Researcher: The site on this D-aminoacyl-tRNA deacylase from Neoheterodontei mixes hydrophobic side chains with exposed backbone and charges of both signs. How can an antibody Fv cover the oily parts while satisfying the polar ones?

The target: MKAIIQRVTEATVTVDGNLVSSIGKGLCVLVGIGRKDAAKDADWLVKKIINLRLFDGDDGKRWDKSVKDKNYEVLCVSQFTLHTILKGNKPDFHNSMGPDEAPIFYDNFIQLMKQNYSEDKIKNGVFGAMMQVHIQNDGPVTIPLESPENLPEPKVRKYQDCKITSRNQSSSSLASNQSCSSLNSEPAFKSDTAVETQDSAKDS

The starting Fv: VH: QVQLQESGPGLVKPSETLSLTCTVSGGSISYKAWSWIRQPPGKGLEWIGYIHYSGNANYNPSLRSRVTISVDTSKNQFSLKLSSVTAADTAVYYCARVGQYGYMVPGSFRIWGQGTMVTVSS VL: DIQMTQSPSSLSASVGDRVTITCQASQDIGYGLNWYQQKPGKAPKLLIYDADHLKTGVPSRFSGSGSGTDFTFTISSLQPEDIATYYCQQGDDLPYTFGLGTKVDIK

The predicted pose of the binder on its target:
């Protein structure tokens, strides 16, 4: 799983002339999901984005504070082209996660960002849309990330149980096909289903 | 579940315009690409064209002078007009959603309507 | 236009047999090849996209491989419900083009 992180004084997403998302100081993160990415890759990337020390401390110490420490915002934008292979001068996207799975994986990544930081500090673009992304880089500071191959699976919840159920949030599970998670925290990633109703601008 | 349904006249006279509508249900037409494909009886498949939600259309060069594809987002529909038809335009016409990585379209046809037979009697 | 040469045009096999269909593009299309199944009187159904990606809900006996100009579609163990015509299609460059189809029957 890949990301490009830019430290910003502001960033926005506009679609068809309409402002969709806006942040002030914080991070603009372009996120690329690979065809072999799993929950472990997203978990790693979420923790890195939130905890990287890209801001000065209150005493002026450089590289001292994370976006979370500063209580700043994060704008996430899906960017499948981070997994481009070149055939001569022609881009090929074979290594990107496929159009049925990618929207679901990306939505789960956004939920994981919100769970690990804050609902109101995580902003999103429109998956699959032609977006105008305004990025006022502060520095500049640009950090490329790629998840390691040898990550352990994340704990849980997803597995003690894949028997999600309609029970309340107590131990009753969550062993249903829509979400293979045990705990109240749904599996970081939803099962792939052929449900297209949620794919506002993201199938390819 | 997104579903596509073709509608329009099953019989068209030579030299007239074939006009079909595809209705999308269970999902939004916005931010996606939509295609028409046809299949003459007992023959293979021919791509007619696609349209992005943004209004950009791409047509098969073999049909470009006669074909128009349009989107009506208020009705959640897209349409095909093929002018000056002949018996060679007799086919089953399918609408389909085109697969895409972001706004770009690498053309897989992921969801199909059931098809509608259009006969051009000469 | 990219011509897609599909082979064979028809085949017959027994239930449980391994079935292989090939598709050759007239120029390098990278991984931009898709495979469809069409049963009589029905719309085509996407099985494999981007050469080797199985579409969600498609049985694992179906697979694809290849890149560039030479592509292969395989049914590892033919089932009675797999009687259909199979089409390859390139989605790499406009106009999008299909192979002529392979009719698969049970003997």
């Amino acid at each position: 799983m890949k990301a490009i992180i830019q430290r910003v004084t502001e960033a926005t997403v506009t679609v068809d002339g309409n402002l969709v998302s806006s942040i002030g100081k914080g991070l603009c993160v372009l996120v690329g999901i690979g065809r072999k990415d799993a929950a472990k890759d997203a978990d790693w990337l979420v923790k890195k984005i939130i905890n990287l020390r890209l801001f000065d401390g209150d005493d002026g110490k450089r590289w001292d504070k994370s976006v979370k420490d500063k209580n700043y915002e994060v704008l996430c934008v899906s960017q499948f082209t981070l997994h481009t292979i070149l055939k001569g001068n022609k881009p090929d996207f074979h290594n990107s996660m496929g159009p049925d799975e990618a929207p679901i994986f990306y939505d789960n990544f956004i939920q994981l960002m919100k769970q690990n930081y804050s609902e109101d500090k995580i902003k999103n673009g429109v998956f699959g849309a032609m977006m105008q992304v305004h990025i006022q880089n502060d520095g500049p500071v640009t950090i490329p990330l790629e998840s390691p191959e040898n990550l352990p699976e994340p704990k849980v919840r997803k597995y003690q149980d894949c028997k999600i159920t309609s029970r309340n949030q107590s131990s009753s599970s969550l062993a249903s096909n829509q979400s293979c998670s045990s705990l109240n925290s749904e599996p970081a990633f939803k099962s792939d289903t052929a449900v297209e109703t949620q794919d506002s601008a993201k199938d390819s | 579940q997104v579903q596509l349904q073709e509608s329009g006249p099953g019989l068209v006279k030579p030299s007239e315009t074939l006009s079909l509508t595809c209705t999308v249900s269970g999902g939004s037409i916005s931010y996606k690409a939509w295609s028409w494909i046809r299949q003459p009886p007992g023959k293979g498949l021919e791509w007619i064209g696609y349209i992005h939600y943004s209004g950009n259309a791409n047509y098969n060069p073999s049909l470009r002078s006669r074909v128009t594809i349009s989107v009506d987002t208020s009705k959640n529909q897209f349409s095909l007009k093929l002018s000056s038809v002949t018996a060679a335009d007799t086919a089953v016409y399918y609408c389909a959603r085109v697969g895409q990585y972001g706004y770009m379209v690498p053309g897989s046809f992921r969801i199909w309507g059931q098809g509608t037979m259009v006969t051009v009697s000469s | 236009d990219i011509q897609m040469t599909q082979s064979p045009s028809s085949l017959s096999a027994s239930v449980g047999d391994r079935v292989t269909i090939t598709c050759q593009a007239s120029q390098d299309i990278g991984y931009g090849l898709n495979w469809y199944q069409q049963k009589p009187g029905k719309a085509p159904k996407l099985l494999i996209y981007d050469a080797d990606h199985l579409k969600t809900g498609v049985p694992s006996r179906f697979s694809g491989s290849g890149s560039g100009t030479d592509f292969t579609f395989t049914i590892s163990s033919l089932q009675p419900e797999d009687i259909a015509t199979y089409y390859c299609q390139q989605g790499d460059d406009l106009p999008y083009t299909f192979g002529l189809g392979t009719k698969v029957d049970i003997k």

Modeller: Every structure and binding effect here is computed, not measured. Numbering is sequential along each chain rather than by an antibody scheme. Binder residues are marked heavy or light, and the rest are the target's. The starting Fv is our reference.

Researcher: Is predicted binding worse or better with heavy G26L, heavy K32T and light Y31R?

Modeller: Far worse. In the reference, light Y31 in CDR-L1 rests against H94, heavy K32 grazes S200 and A201, and heavy G26 has no steady partner. The mutant has no reliable pose, so losing the ring against H94 is only one possible cause.

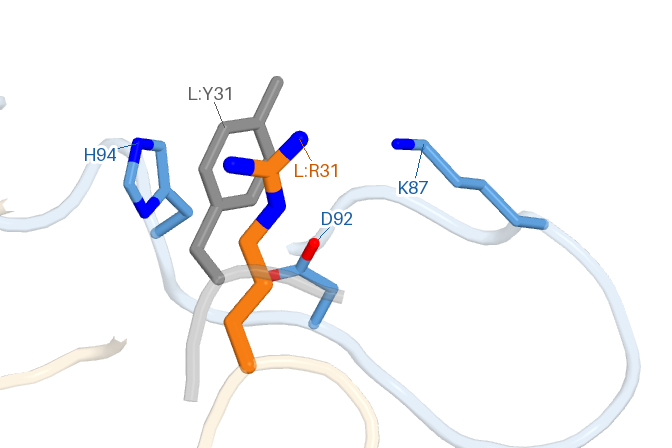
Light Y31R near target K87, D92 and H94, with the old side chain gray, the new one orange and target residues blue. The close-ups each come from a single predicted structure, whose polar contacts are dashed; the text follows the consensus of the predictions, so the two can differ.

Researcher: Do heavy K32R, heavy R110F, light Y31G and light D93Y make a weaker binder?

Modeller: Yes, much weaker in the prediction, and its placement is uncertain. Phenylalanine cannot keep the salt bridge from heavy R110 in CDR-H3 to D100, and glycine removes the ring at light 31. Heavy K32 and light D93 make only glancing contacts to begin with.

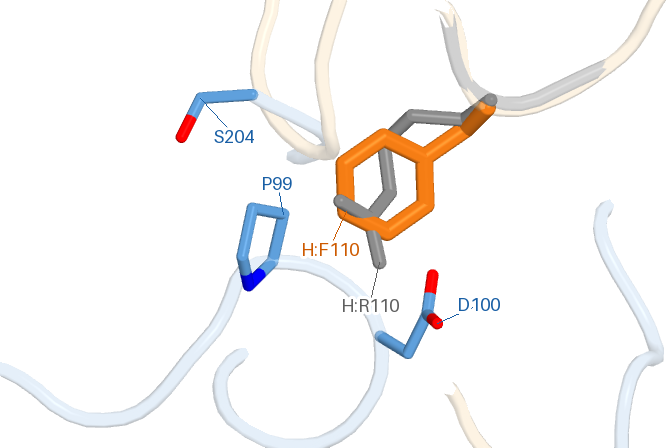
Heavy R110F, overlaid on the earlier pose, near target P99, D100 and S204.

Researcher: Is it correct that heavy Y53N, heavy V98Q, heavy Y101F and light D52Y together outperform the reference?

Modeller: Incorrect; predicted binding falls sharply, with no dependable pose. Heavy Y101 in CDR-H3 lies against F80, F93, S96, G98 and P99, and phenylalanine preserves its ring. Heavy Y53 and heavy V98 only brush the target. I suspect light D52Y, which removes a CDR-L2 salt bridge to R35, but nothing isolates it.

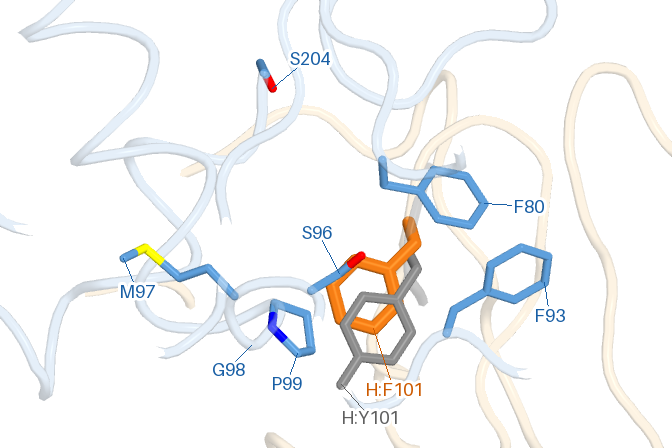
Heavy Y101F among target F80, F93, S96, G98 and P99.

Researcher: What is the net effect of heavy Y31F, light Y31Q and light D50S?

Modeller: A large predicted loss, with no settled pose. Heavy Y31 in CDR-H1 covers V15, V126 and A129, a hydrophobic patch that phenylalanine should tolerate. The light substitutions alter both the ring against H94 and a residue sharing a backbone hydrogen bond with it, which may matter more.

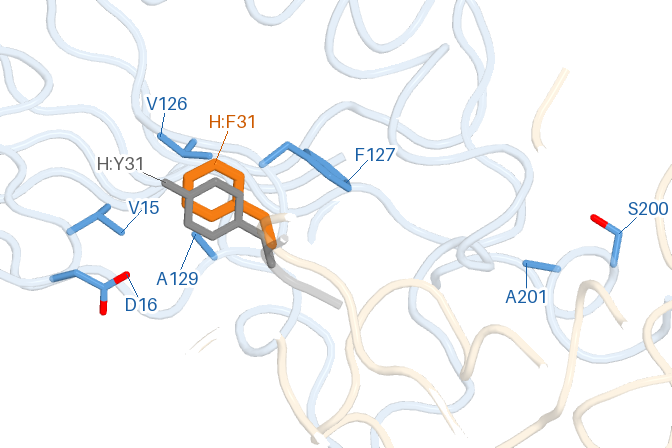
Heavy Y31F beside target V15, V126 and A129.

Researcher: How does the mutant with heavy S54R, heavy Y101W and light H53R compare in affinity?

Modeller: It is predicted to outperform the reference, and replaces it. Heavy 54 in CDR-H2, previously without a partner, forms a salt bridge with D16. Heavy W101 brings a larger ring to the tyrosine's partners. Light H53 packed against R35 and H94; the arginine stays against R35, despite their like charges, and hydrogen-bonds to the backbone of H94 and S96. The pose shifts, adding a hydrogen bond between light T56 and D100 but shedding some packing elsewhere. Any of these substitutions could contribute.

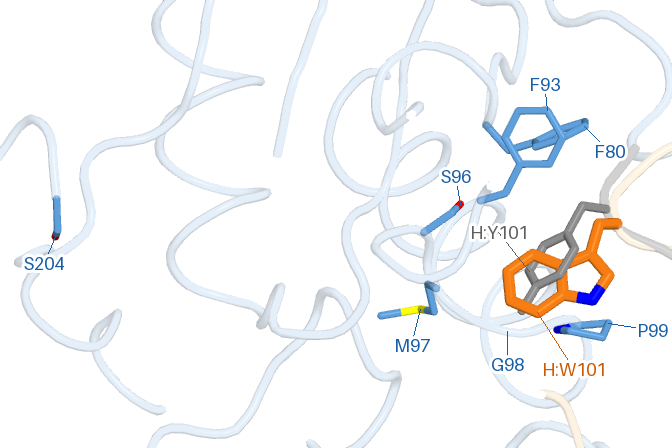
Heavy Y101W among target F80, F93, S96, G98 and P99.

Researcher: Do heavy Y31H, heavy Y103F and light D50E push affinity up or down?

Modeller: Down, by prediction. In a shifted pose, heavy H31 keeps A129 but trades V126 for V15. Heavy F103 still touches M130 but lacks the tyrosine's backbone hydrogen bond with G128. Light E50 loses the hydrogen bond to H94 and sits near D92, so the longer acid may be repelled. Heavy W101 also leaves S96.

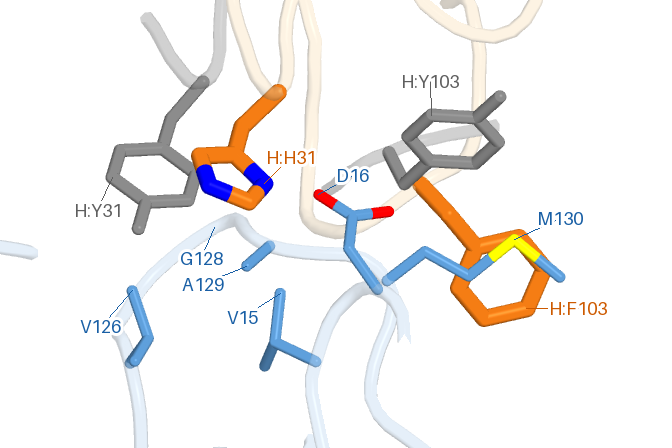
Heavy Y31H and heavy Y103F near target V15, V126, G128, A129 and M130.

Researcher: Is binding worse or better with heavy Y53H, light Y31N and light R53A?

Modeller: Far worse as modelled, with no trustworthy pose. In this reference heavy Y53 hydrogen-bonds to D16, which the shorter histidine may not reach. Alanine cannot make light R53's bonds to the target backbone, and asparagine offers H94 no ring.

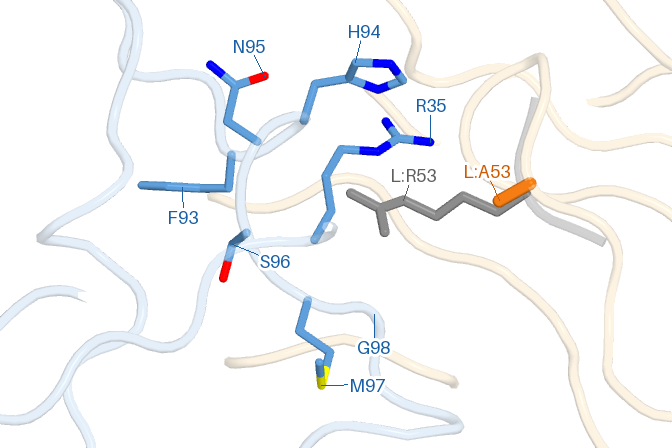
Light R53A, overlaid on the earlier pose, near target R35, H94 and S96.

Researcher: Do heavy Y31V, light Y31I, light D52N and light D92I weaken binding?

Modeller: Yes, greatly, the predictions say, leaving the pose unresolved. Branched side chains replace the rings against V126, A129 and H94. Neutralising the acids also forfeits salt bridges from light D52 to R35 and from light D92, in CDR-L3, to K87 and K90.

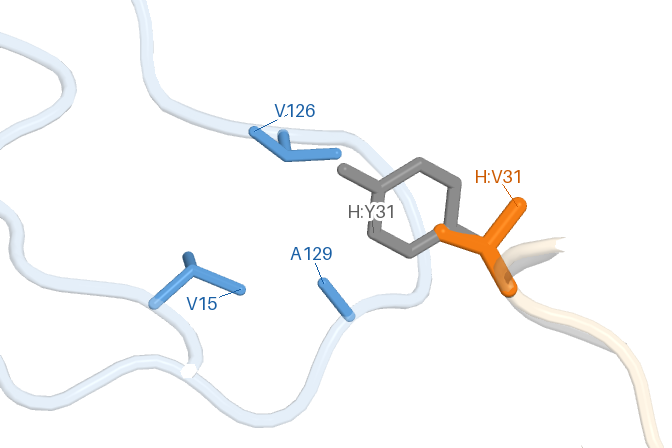
Heavy Y31V, overlaid on the earlier pose, beside target V15, V126 and A129.

Researcher: Would I be correct that heavy Y31E, light Y31S and light D52S beat the reference?

Modeller: Incorrect; the mutant is predicted to underperform badly and finds no clear pose. Glutamate seems ill suited to nonpolar V126 and A129, while the serines supply neither a broad face for H94 nor a countercharge for R35.

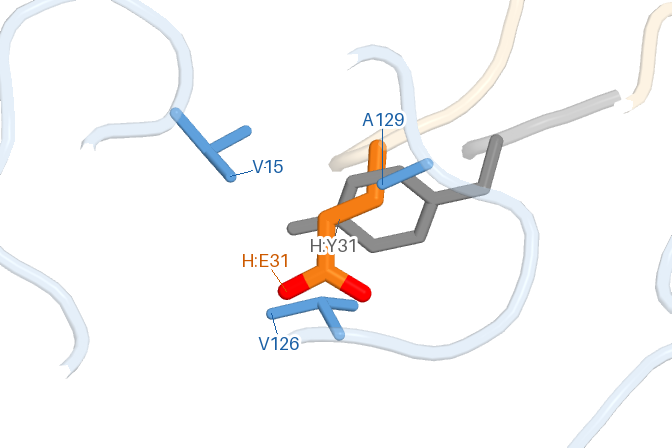
Heavy Y31E beside target V15, V126 and A129.

Researcher: What is the net effect of heavy Y53Q, heavy Y103I, light Y31N and light R53W?

Modeller: A heavy computed loss, without a credible pose. The tyrosines meeting D16, M130 and H94 all go. Tryptophan at light 53 removes the like charge beside R35, but probably cannot reproduce arginine's hydrogen bonds to the target backbone.

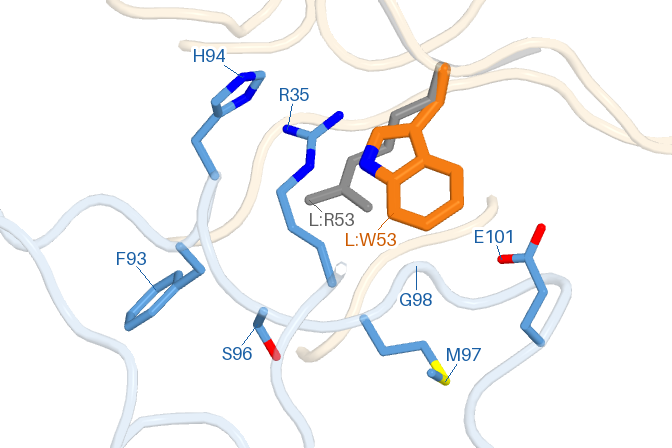
Light R53W, overlaid on the earlier pose, near target R35, H94 and S96.

Researcher: How does the mutant with light Y31N, light D50G and light D52N compare?

Modeller: It falls far short in predicted affinity, and cannot be placed reliably. These positions supply packing and a hydrogen bond to H94, plus the salt bridge to R35. With the heavy chain untouched, this suggests that the light chain's hold here is important.

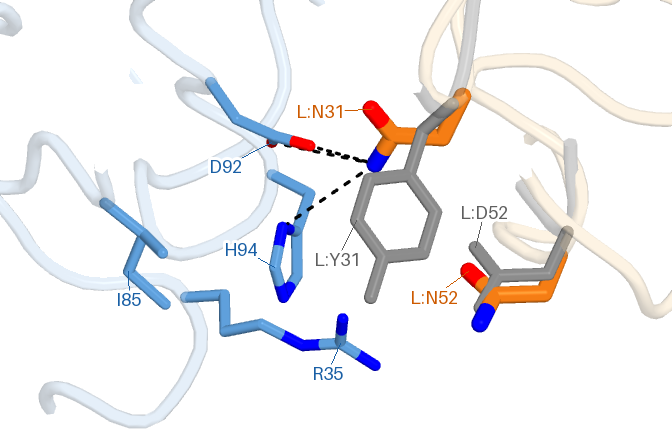
Light Y31N and light D52N near target R35, I85, D92 and H94.

Researcher: Which way do heavy M104I, heavy P106D, light Y31W and light G32A push affinity?

Modeller: Up, as computed, so this mutant becomes the reference. Light W31 keeps the tyrosine's contact with H94, adds a hydrogen bond to it, and spreads onto I85 and D92. Heavy M104 had no steady contact in the outgoing reference; the isoleucine packs against F80 and F93, taking over from heavy V105. Heavy 106 and light 32 have no steady partners before or after. Broader packing plausibly helps, though no substitution earns sole credit.

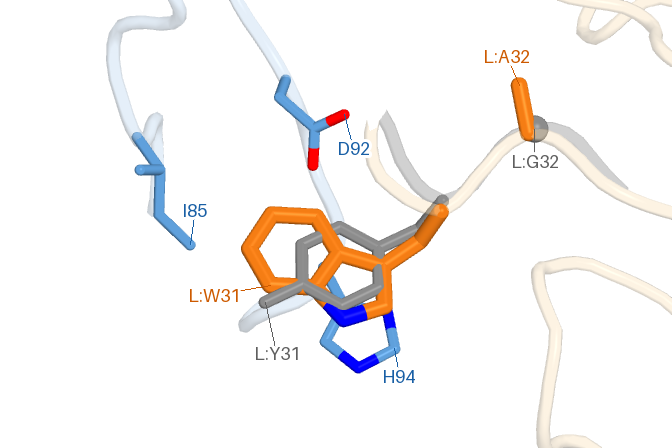
Light Y31W and light G32A near target I85, D92 and H94.

Researcher: Is binding worse or better with heavy Y31E, heavy R110E, light D50V and light D52R?

Modeller: Much worse in the prediction, with no convincing pose. The charge reversals would turn salt bridges with D100 and R35 into repulsions. Valine cannot make light D50's hydrogen bond to H94, and glutamate replaces the ring against V15 and A129.

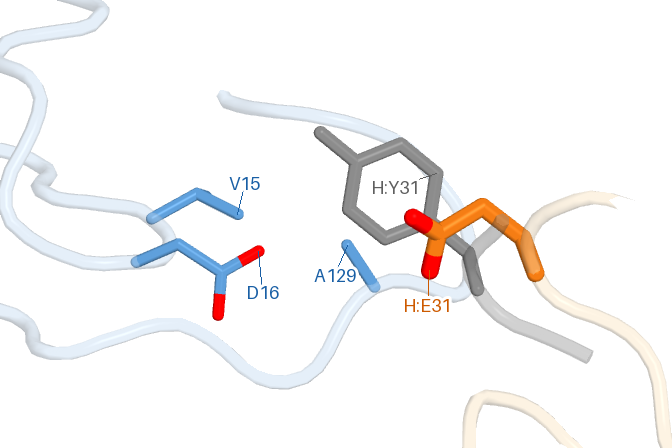
Heavy Y31E near target V15, D16 and A129.

Researcher: Do heavy S30L, heavy H52E and heavy V105I make a weaker binder?

Modeller: No, predicted binding is about the same, so the reference stays. The pose shifts, but none of these CDR positions touches the target steadily before or after.

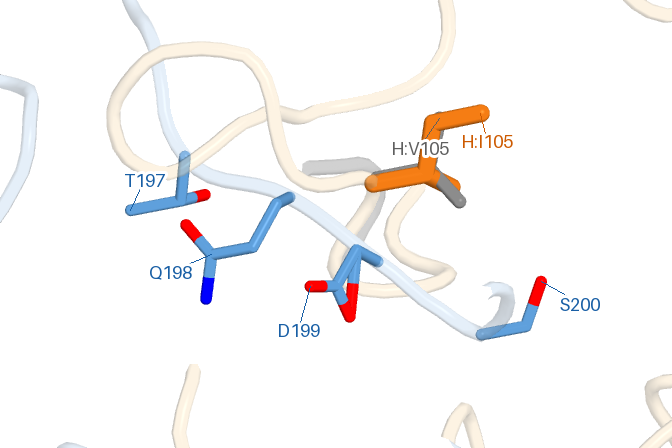
Heavy V105I, with the old binder overlaid on the new pose, near target T197, Q198, D199 and S200.

Researcher: Is it correct that heavy I29M, heavy S30L and heavy H52E outperform the reference?

Modeller: Correct, by prediction, and this becomes the reference. None has a steady target contact, old or new, so direct contacts don't explain it. Nearby heavy Y31 regains V126. Since the previous mutant shares heavy S30L and heavy H52E, heavy I29M may help by adjusting CDR-H1, although omitting heavy V105I could also matter.

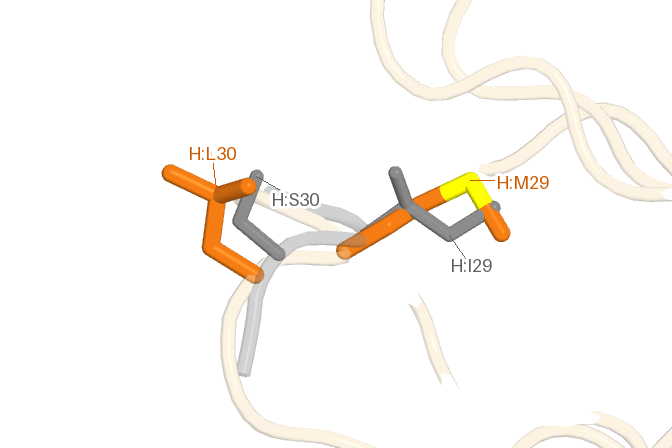
Heavy S30L and heavy I29M, with the old binder overlaid on the new pose and no target residue close enough to show.

Researcher: Which design is best overall?

Modeller: That last mutant, predicted to bind far better than the start, with a confidently modelled interface.

Its sequence: VH: QVQLQESGPGLVKPSETLSLTCTVSGGSMLYKAWSWIRQPPGKGLEWIGYIEYRGNANYNPSLRSRVTISVDTSKNQFSLKLSSVTAADTAVYYCARVGQWGYIVDGSFRIWGQGTMVTVSS VL: DIQMTQSPSSLSASVGDRVTITCQASQDIGWALNWYQQKPGKAPKLLIYDADRLKTGVPSRFSGSGSGTDFTFTISSLQPEDIATYYCQQGDDLPYTFGLGTKVDIK

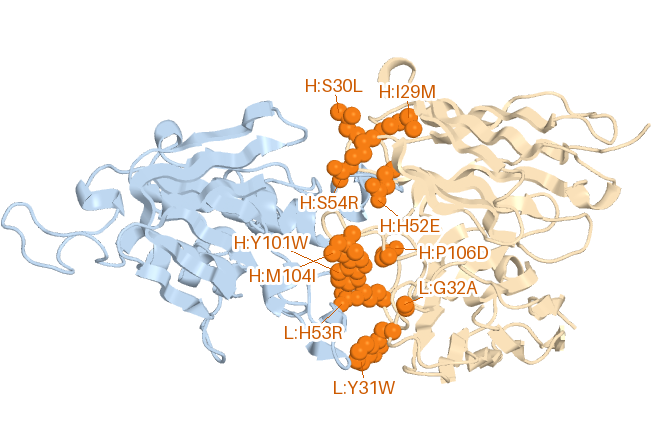
The final complex, with the target pale blue, the binder pale orange and side chains that differ from the start as orange spheres.

Researcher: So what does this target want?

Modeller: The predictions favor large rings on its exposed surfaces: heavy W101, supported by heavy I104, against F80 and F93; light W31 against H94; heavy Y31 over V15, V126 and A129; and heavy Y103 against M130. They favor matched charges around these, with light D52 facing R35, light D92 facing K87 and K90, and heavy R110 facing D100. Hydrogen bonds come from light D50 to H94, light R53 to the backbone of H94 and S96, and heavy Y53 to D16.

They disfavor non-aromatic residues at position 31 of either chain, a longer acid at light 50, and neutralised or reversed salt bridges. Because substitutions always come in groups, each single-position preference remains an inference.